Student: A single tryptophan sits in the largely helical site on our target, the RNA polymerase sigma factor SigM from Bacilli.

The target sequence is: MNTEEVYQEYGDFIFKYLLTLTNNSQTAEELTQETFYQAIKSIDNFHNNGRAKFSTWLCAIAKNVWLQELHKEKKRKQLEESLQNEDTLSYHLEEEYFKKENKINFFKQAHQLDEKKREIIYLRLLGDLSFKEIGLIFGESENWARVTFYRAKQQLRKGGQKE

The starting nanobody is: QVQLQESGGGLVQAGGSLRLSCAASGTDSRLLSAGWYRQAPGKEREFVAAINWPGITNYADSVKGRFTISRDNAKNTVYLQMNSLKPEDTAVYYCAVGKGGSIYDGAFDYWGQGTQVTVSS

Predicted starting complex, target first:
């Protein structure tokens, strides 16, 4: 695998995926770099797996990198929570990175979805992943992915009617 | 049904190395995660290391830098390379596998019978 070629082809896709998860462009950029680092370290698992296409495998790595970051954050919060209150970061960064692609209204509506539903919508509609592949990323069945996607689409249709 | 066959345990001097293997077979061999736990006499079983299908790893702090988990998907086998062994690594080591893809403690559905590792001082 040529590292630079892979990053040029998939870097933007992975960054935007992580942006849907983190809602923070700095964090998404950091996790994007970590994702490609882990992909290089794990490339033999891709070649010998046969379970998924490369983009799906990268998304699985990205999701795991993000979950590791969440695990670290939960541990740190438990240590800090005794006396502190936290501020919520701005939600406008996601819109900035999607403006030029004529997808701003889609992600405004998706903001109202819970995290899993936003994630499945991105993976299915923008990532062109099958429900089987989405299931692999979540560690769930194909049917679970299909049902969850259907629920997310229904919620978007109700929200879209107001527009 | 998943069957797990562990091997590679034994007696080794402190500072030595061992490699544990865990081969998975059975009707449900589409396993997304695999890991190793250990249990010393009189102690609770503790997490050692895990790896999932994309290749992401997690290690207990006590083994980081000394142990390496890897997998060979063609053989459906998971390995634990244990270097710089210490007497406190003495335990029964259990292979564990799961369908869910998690690399964290608590995510495993199937367990092996264990293999003894003894590190002499």
């Amino acid at each position: 695998m040529n590292t630079e070629e892979v990053y040029q082809e998939y870097g933007d896709f992975i960054f935007k995926y992580l942006l849907t998860l983190t809602n923070n462009s700095q964090t998404a950029e950091e996790l994007t770099q970590e994702t490609f680092y882990q992909a290089i370290k794990s490339i033999d698992n891709f070649h010998n797996n046969g379970r998924a296409k490369f983009s799906t495998w990268l998304c699985a790595i990205a999701k795991n990198v993000w979950l590791q970051e969440l695990h670290k954050e939960k541990k740190r919060k438990q240590l800090e929570e005794s006396l502190q209150n936290e501020d919520t970061l701005s939600y406008h960064l996601e819109e900035e990175y999607f403006k030029k692609e004529n997808k701003i209204n889609f992600f405004k509506q998706a903001h109202q979805l819970d995290e899993k539903k936003r994630e499945i919508i991105y993976l299915r509609l923008l990532g062109d992943l099958s429900f089987k592949e989405i299931g692999l990323i979540f560690g769930e069945s194909e049917n679970w992915a299909r049902v969850t996607f259907y629920r997310a689409k229904q919620q978007l249709r109700k929200g879209g009617q107001k527009e | 049904q998943v069957q797990l066959q562990e091997s590679g345990g034994g007696l080794v001097q402190a500072g030595g190395s061992l490699r544990l293997s865990c081969a998975a077979s059975g009707t449900d061999s589409r396993l997304l995660s695999a890991g190793w736990y250990r249990q010393a006499p009189g102690k609770e079983r503790e997490f050692v290391a895990a790896i999932n299908w994309p290749g992401i790893t997690n290690y207990a702090d006590s083994v980081k830098g000394r142990f390496t988990i890897s997998r060979d998907n063609a053989k459906n086998t998971v390995y634990l390379q244990m270097n710089s062994l210490k007497p406190e690594d003495t335990a029964v080591y259990y292979c564990a596998v799961g369908k869910g893809g998690s690399i964290y403690d608590g995510a495993f559905d199937y367990w092996g019978q264990g293999t003894q590792v003894t590190v002499s001082s």

How do they meet?

Tutor: The binder's CDR2 loop lies against the target's Trp57, Ala60, Ile61 and Asn64. CDR1 touches Gly139, and CDR3 reaches Gln68 and His71. Numbering is sequential along each chain, without an antibody scheme. Every structure and outcome here is computed, with no experimental check.

Student: The first candidate changes the binder's Gly55 to Arg, in CDR2. What happens?

Tutor: It ranks far worse than the start, our baseline. The glycine backbone hydrogen-bonds to the target's Ser42, whereas arginine leaves no reliable pose. There may be no room for a side chain.

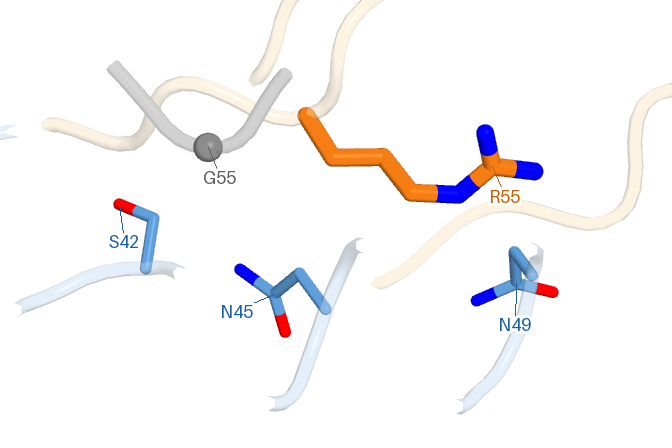
Gly55 to Arg near the target's Ser42, Asn45 and Asn49, with old side chains gray, new ones orange and target residues blue. Dashes in these pictures mark polar contacts in a single prediction; the discussion ignores those that don't recur across predictions.

Student: What about Gly101 to Tyr, Ser102 to Ile and Tyr104 to Glu, all in CDR3?

Tutor: Predicted affinity rises sharply, making this the baseline. Gly101 only grazes the target's Asn64, but tyrosine lies against Ala60, Lys63, Asn64 and Leu67 and hydrogen-bonds to the Ile137 backbone. Ser102 has no lasting contact, while isoleucine meets Leu67, Gln68 and His71. Glu104 hydrogen-bonds to His71, replacing tyrosine's packing on Gln68 and His71. Burying more surface probably helps, but the pose shifts too, and this candidate cannot apportion credit.

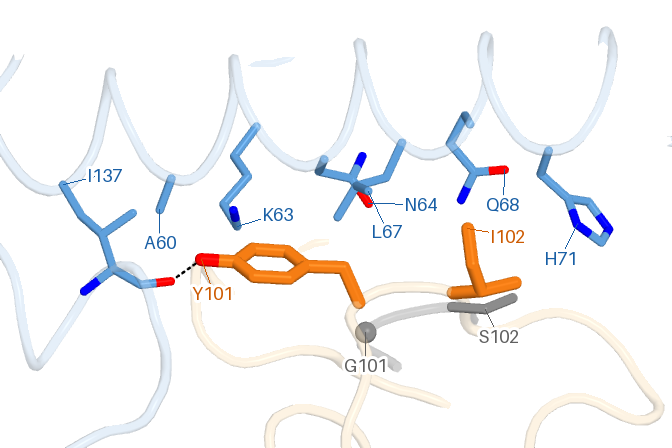
Gly101 to Tyr and Ser102 to Ile, with the old binder overlaid on the new pose, near the target's Asn64, Leu67 and His71.

Student: And Leu32 to Lys in CDR1, with Asn52 to Pro and Gly55 to Asn in CDR2?

Tutor: That ranks much lower, with no dependable pose. In the baseline, Leu32 rests on the target's Phe138 and Gly139, Asn52 hydrogen-bonds to Asn64, and the Gly55 backbone now bonds to Asn45. Any of the three replacements could be responsible.

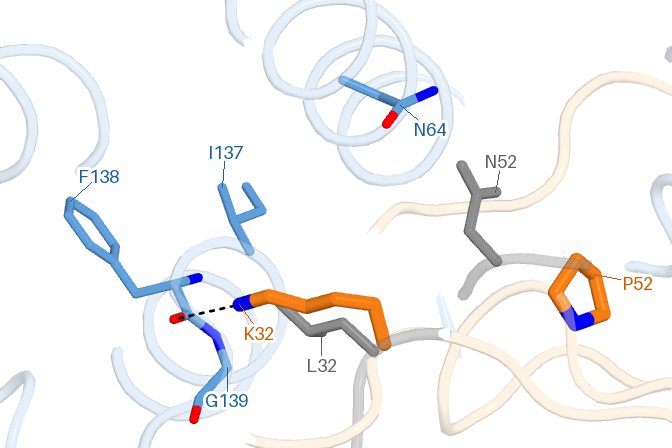
Leu32 to Lys and Asn52 to Pro near the target's Asn64, Phe138 and Gly139.

Student: How about Pro54 to Ser in CDR2, with Tyr101 to Asp?

Tutor: The pair underperforms badly in silico, and its placement is uncertain. Pro54 fits against the target's Ala60 and Ile61, with a backbone hydrogen bond to Trp57. Swapping both rings for small polar groups plausibly sacrifices nonpolar contact.

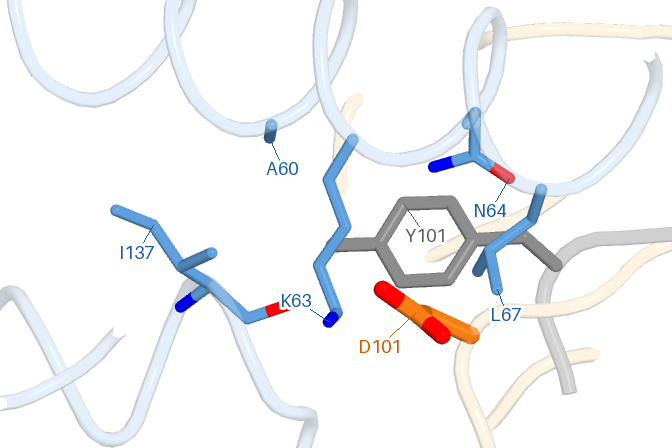
Tyr101 to Asp near the target's Ala60, Lys63, Asn64 and Leu67.

Student: What does Ile56 to Leu do in CDR2?

Tutor: It ranks worse. Isoleucine touches the target's Ile61 and Asn64; leucine keeps Asn64 but trades Ile61 for Gln38. Losing that hydrophobic partner may be the cost.

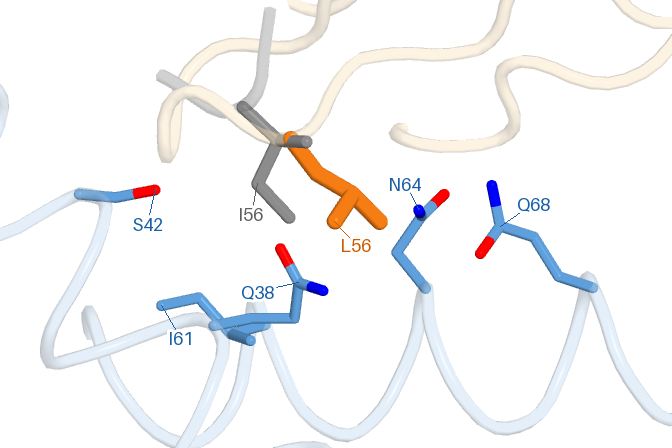
Ile56 to Leu near the target's Gln38, Ile61 and Asn64.

Student: Suppose we combine Leu32 to Gln with Trp53 to Asn, in CDR2?

Tutor: Predicted affinity falls steeply, and no convincing pose emerges. Trp53 spans the target's Ala52, Ala60 and Leu136, a nonpolar patch that a small amide seems unlikely to cover. Replacing Leu32 may contribute too.

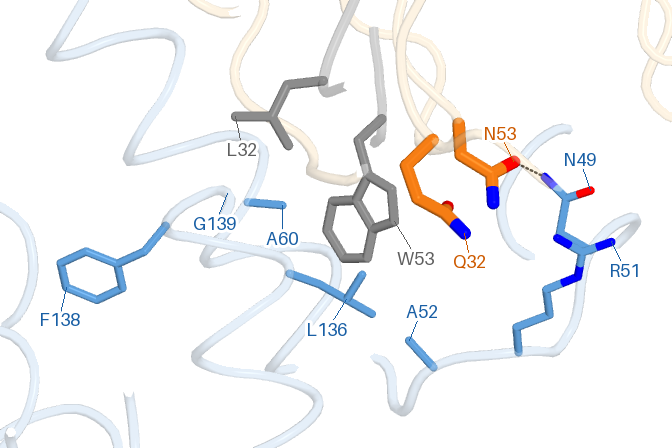
Trp53 to Asn and Leu32 to Gln near the target's Ala52, Ala60, Leu136 and Phe138.

Student: And Gly55 to Asp alone?

Tutor: It ranks far lower. Glycine's backbone bond to the target's Asn45 gives way to an unresolved pose. Since both charges fare poorly, I suspect tight space or a backbone shape that favors glycine.

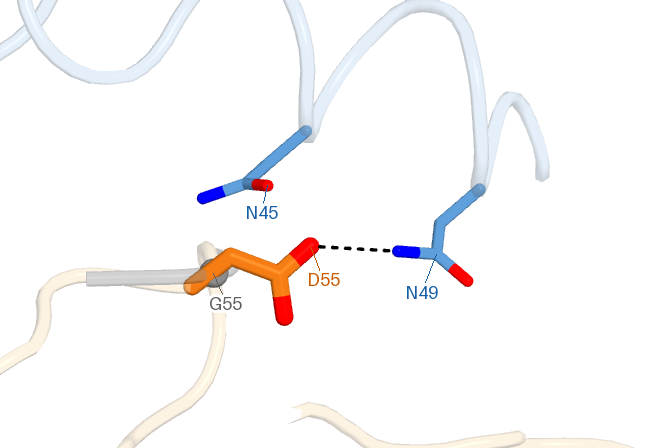
Gly55 to Asp near the target's Asn45 and Asn49.

Student: What of Asn52 to Lys, Gly55 to Ile and Ile102 to Pro?

Tutor: Together they are predicted to diminish binding greatly. With no trustworthy pose, the bonds to the target's Asn64 and Asn45 and the packing around Leu67 are all in doubt. Losing glycine might suffice, but nothing separates the three.

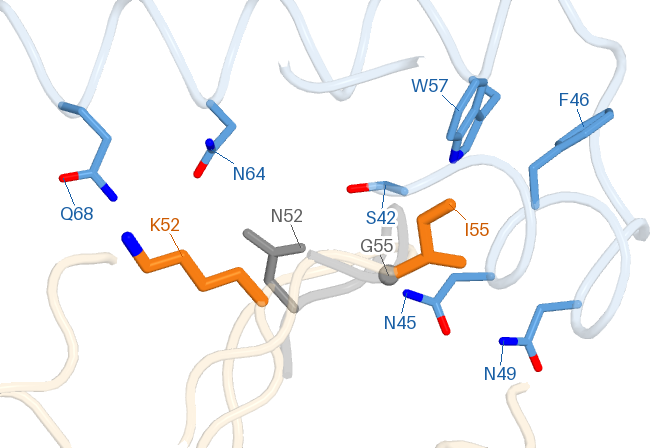
Gly55 to Ile and Asn52 to Lys, overlaid on the baseline pose, near the target's Ser42, Asn45 and Asn64.

Student: How does Arg30 to His fare in CDR1?

Tutor: It outperforms the baseline in silico and takes its place. Arginine touches the target's Gly139, with a hydrogen bond between their backbones. Histidine still touches Gly139, but also rests on Leu136 and hydrogen-bonds to its backbone. A compact polar ring seems to suit this helix end.

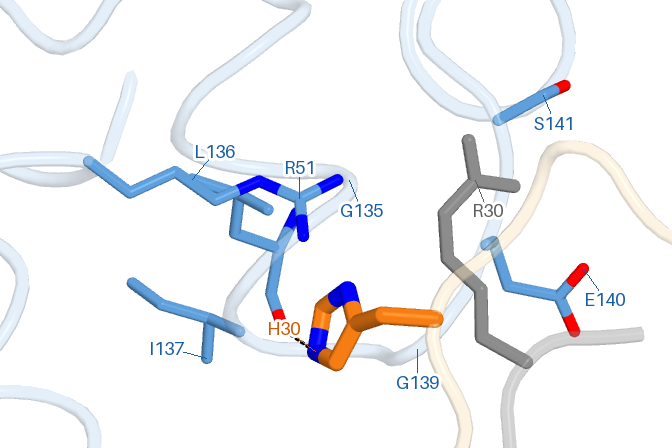
Arg30 to His near the target's Leu136 and Gly139.

Student: With His30 in place, what does Ile56 to Leu do?

Tutor: It ranks far worse. Position 56 exchanges the target's Ile61 for Asn64. The binder also loses hydrogen bonds from His30 to Leu136 and Glu104 to His71, suggesting the disturbance spreads.

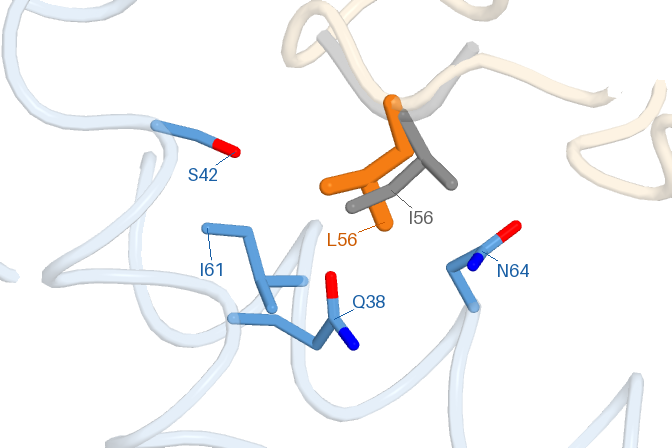
Ile56 to Leu near the target's Gln38, Ser42, Ile61 and Asn64.

Student: What if we revert Tyr101 to Gly?

Tutor: Predicted affinity drops heavily. Glycine merely brushes the target's Asn64, giving up the ring's broad packing and the bond to Ile137. His30, Ile102 and Glu104 lose interactions too, despite some new packing by Trp53 and Glu104. This isolates the tyrosine, which appears to anchor the interface.

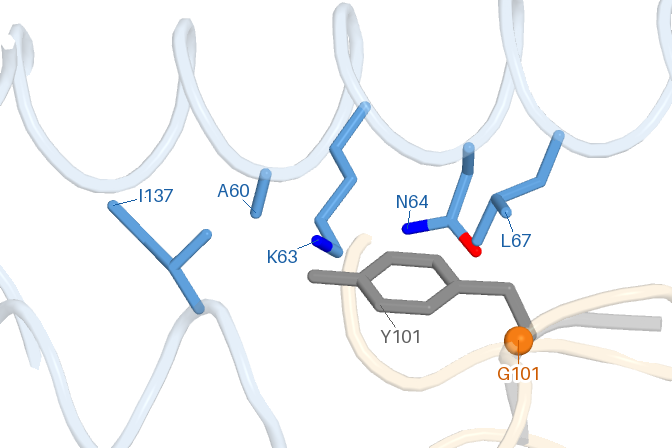
Tyr101 to Gly near the target's Ala60, Lys63, Asn64, Leu67 and Ile137.

Student: And Leu32 to Tyr with Asn52 to Glu?

Tutor: That ranks much worse. Glutamate keeps the hydrogen bond to the target's Asn64, but tyrosine retains only Gly139, losing Phe138. His30 leaves Leu136 and Tyr101 leaves Ala60, although Ile56 and Ile103 gain contacts. The larger side chains may push their neighbors out of place.

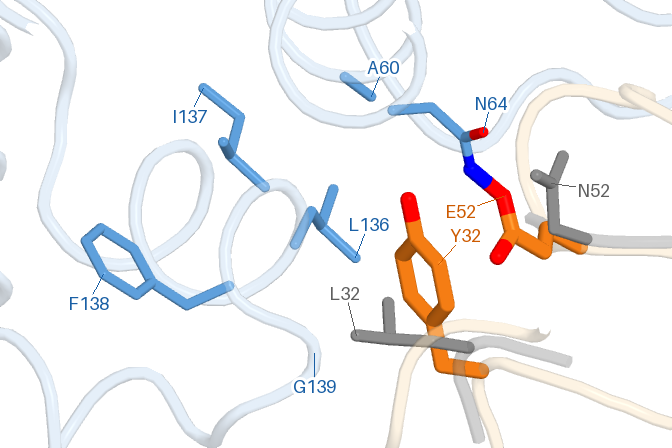
Leu32 to Tyr and Asn52 to Glu near the target's Asn64, Phe138 and Gly139.

Student: How about Leu32 to Arg, Tyr101 to Arg and Ile102 to Pro?

Tutor: This candidate underperforms severely in silico, with no credible pose. It removes three side chains that pack against the target. Arg101 could also repel the target's Lys63, and proline could distort CDR3, but neither effect is isolated.

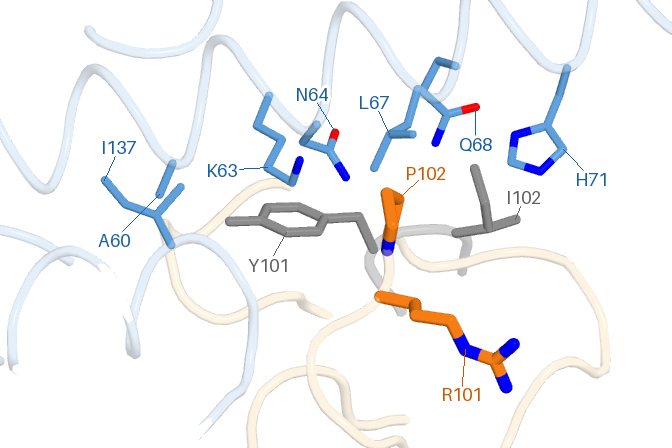
Tyr101 to Arg and Ile102 to Pro near the target's Lys63, Leu67 and His71.

Student: What about Leu32 to Ile, plus Ile51 to Phe and Pro54 to Arg in CDR2?

Tutor: They rank far lower and leave the pose undetermined. Ile51 has no stable target contact, so phenylalanine might act through the binder's own fold. Arginine seems bulky for proline's spot against the target's Ala60 and Ile61, and isoleucine may sit differently on Phe138. The cause remains open.

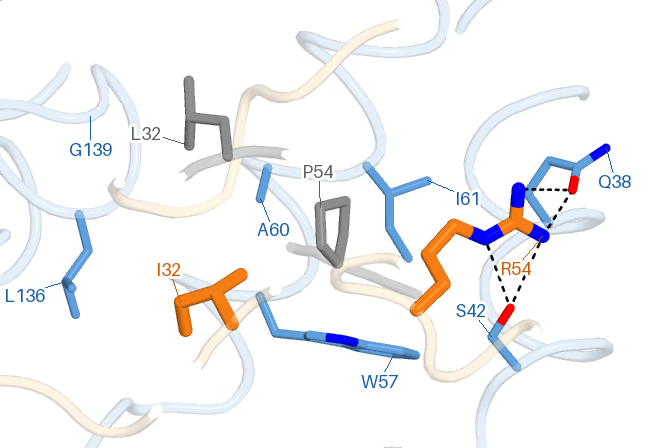
Pro54 to Arg and Leu32 to Ile near the target's Trp57, Ala60, Ile61 and Gly139.

Student: And Asn52 to Ser together with Ile56 to Leu?

Tutor: The pair is predicted to boost binding and becomes the baseline. Serine preserves the hydrogen bond to the target's Asn64, and leucine now keeps Ile61 while adding Gln38 and Asn64. The backbones of Gly55 and Tyr101 gain bonds to Ser42 and Asn64, and framework Asn73 reaches Asn49. Glu104 loses its bond to His71 and a salt bridge to the target's Lys75.

Leucine alone ranks lower both times, so perhaps the smaller serine lets it settle. Without a serine-only candidate, that remains an inference.

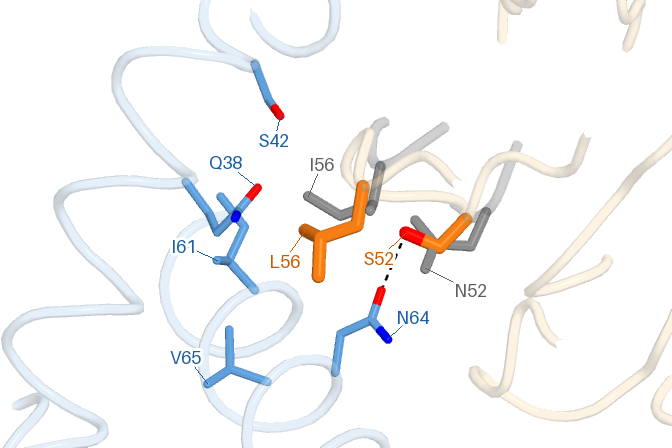
Ile56 to Leu and Asn52 to Ser near the target's Gln38, Ile61 and Asn64.

Student: What happens with His30 to Phe, Tyr101 to Gly and Ile102 to Phe?

Tutor: Predicted affinity falls a long way. Phe30 touches the target's Arg51 and Leu136 but cannot make histidine's hydrogen bond. Gly101 again scarcely reaches Asn64. Phe102 keeps Leu67 and His71 but loses Gln68, as do the binder's Ile103 and Glu104. Extra contacts from Trp53 and Pro54 evidently do not compensate.

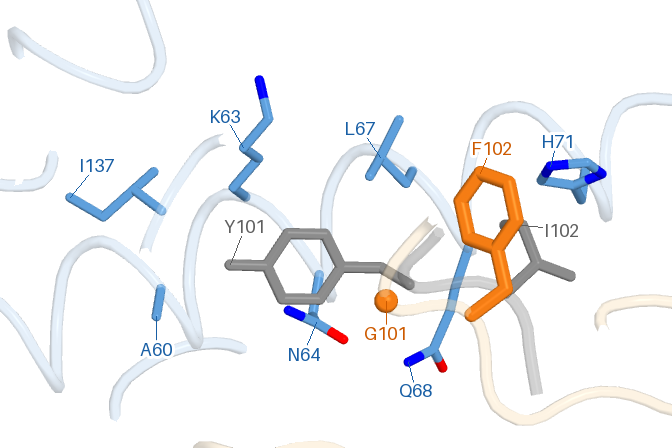
Tyr101 to Gly and Ile102 to Phe near the target's Asn64, Leu67, Gln68 and His71.

Student: Which design comes out best overall?

Tutor: The one carrying His30, Ser52, Leu56, Tyr101, Ile102 and Glu104. It ranks far better than the start, with a confidently predicted interface.

Its sequence is: QVQLQESGGGLVQAGGSLRLSCAASGTDSHLLSAGWYRQAPGKEREFVAAISWPGLTNYADSVKGRFTISRDNAKNTVYLQMNSLKPEDTAVYYCAVGKGYIIEDGAFDYWGQGTQVTVSS

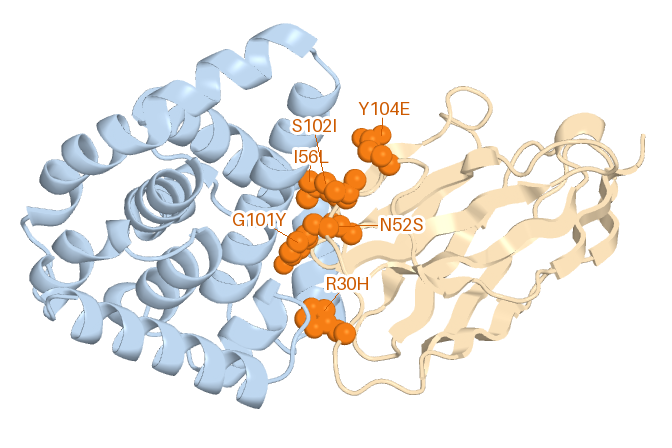
The final complex, with the target pale blue, the binder pale orange and side chains that differ from the start as orange spheres.

Student: So what does this target want from a binder?

Tutor: The predictions favor tyrosine at binder position 101, covering the target's helix from Ala60 to Leu67 and bonding to the Ile137 backbone. They also favor glycine at 55 and histidine at 30, where it can both pack and hydrogen-bond to the target's Leu136.

Support for the rest comes from combined replacements: small, polar Ser52 bonding to the target's Asn64, paired with Leu56 against Ile61; Ile102 against Leu67; Glu104 near Gln68 and His71; and the nonpolar Leu32, Trp53 and Pro54 left intact.

The predictions argue against a side chain at 55, removing the ring at 101, using Leu56 while Asn52 remains, and, less certainly, putting charged or polar groups in place of those nonpolar contacts.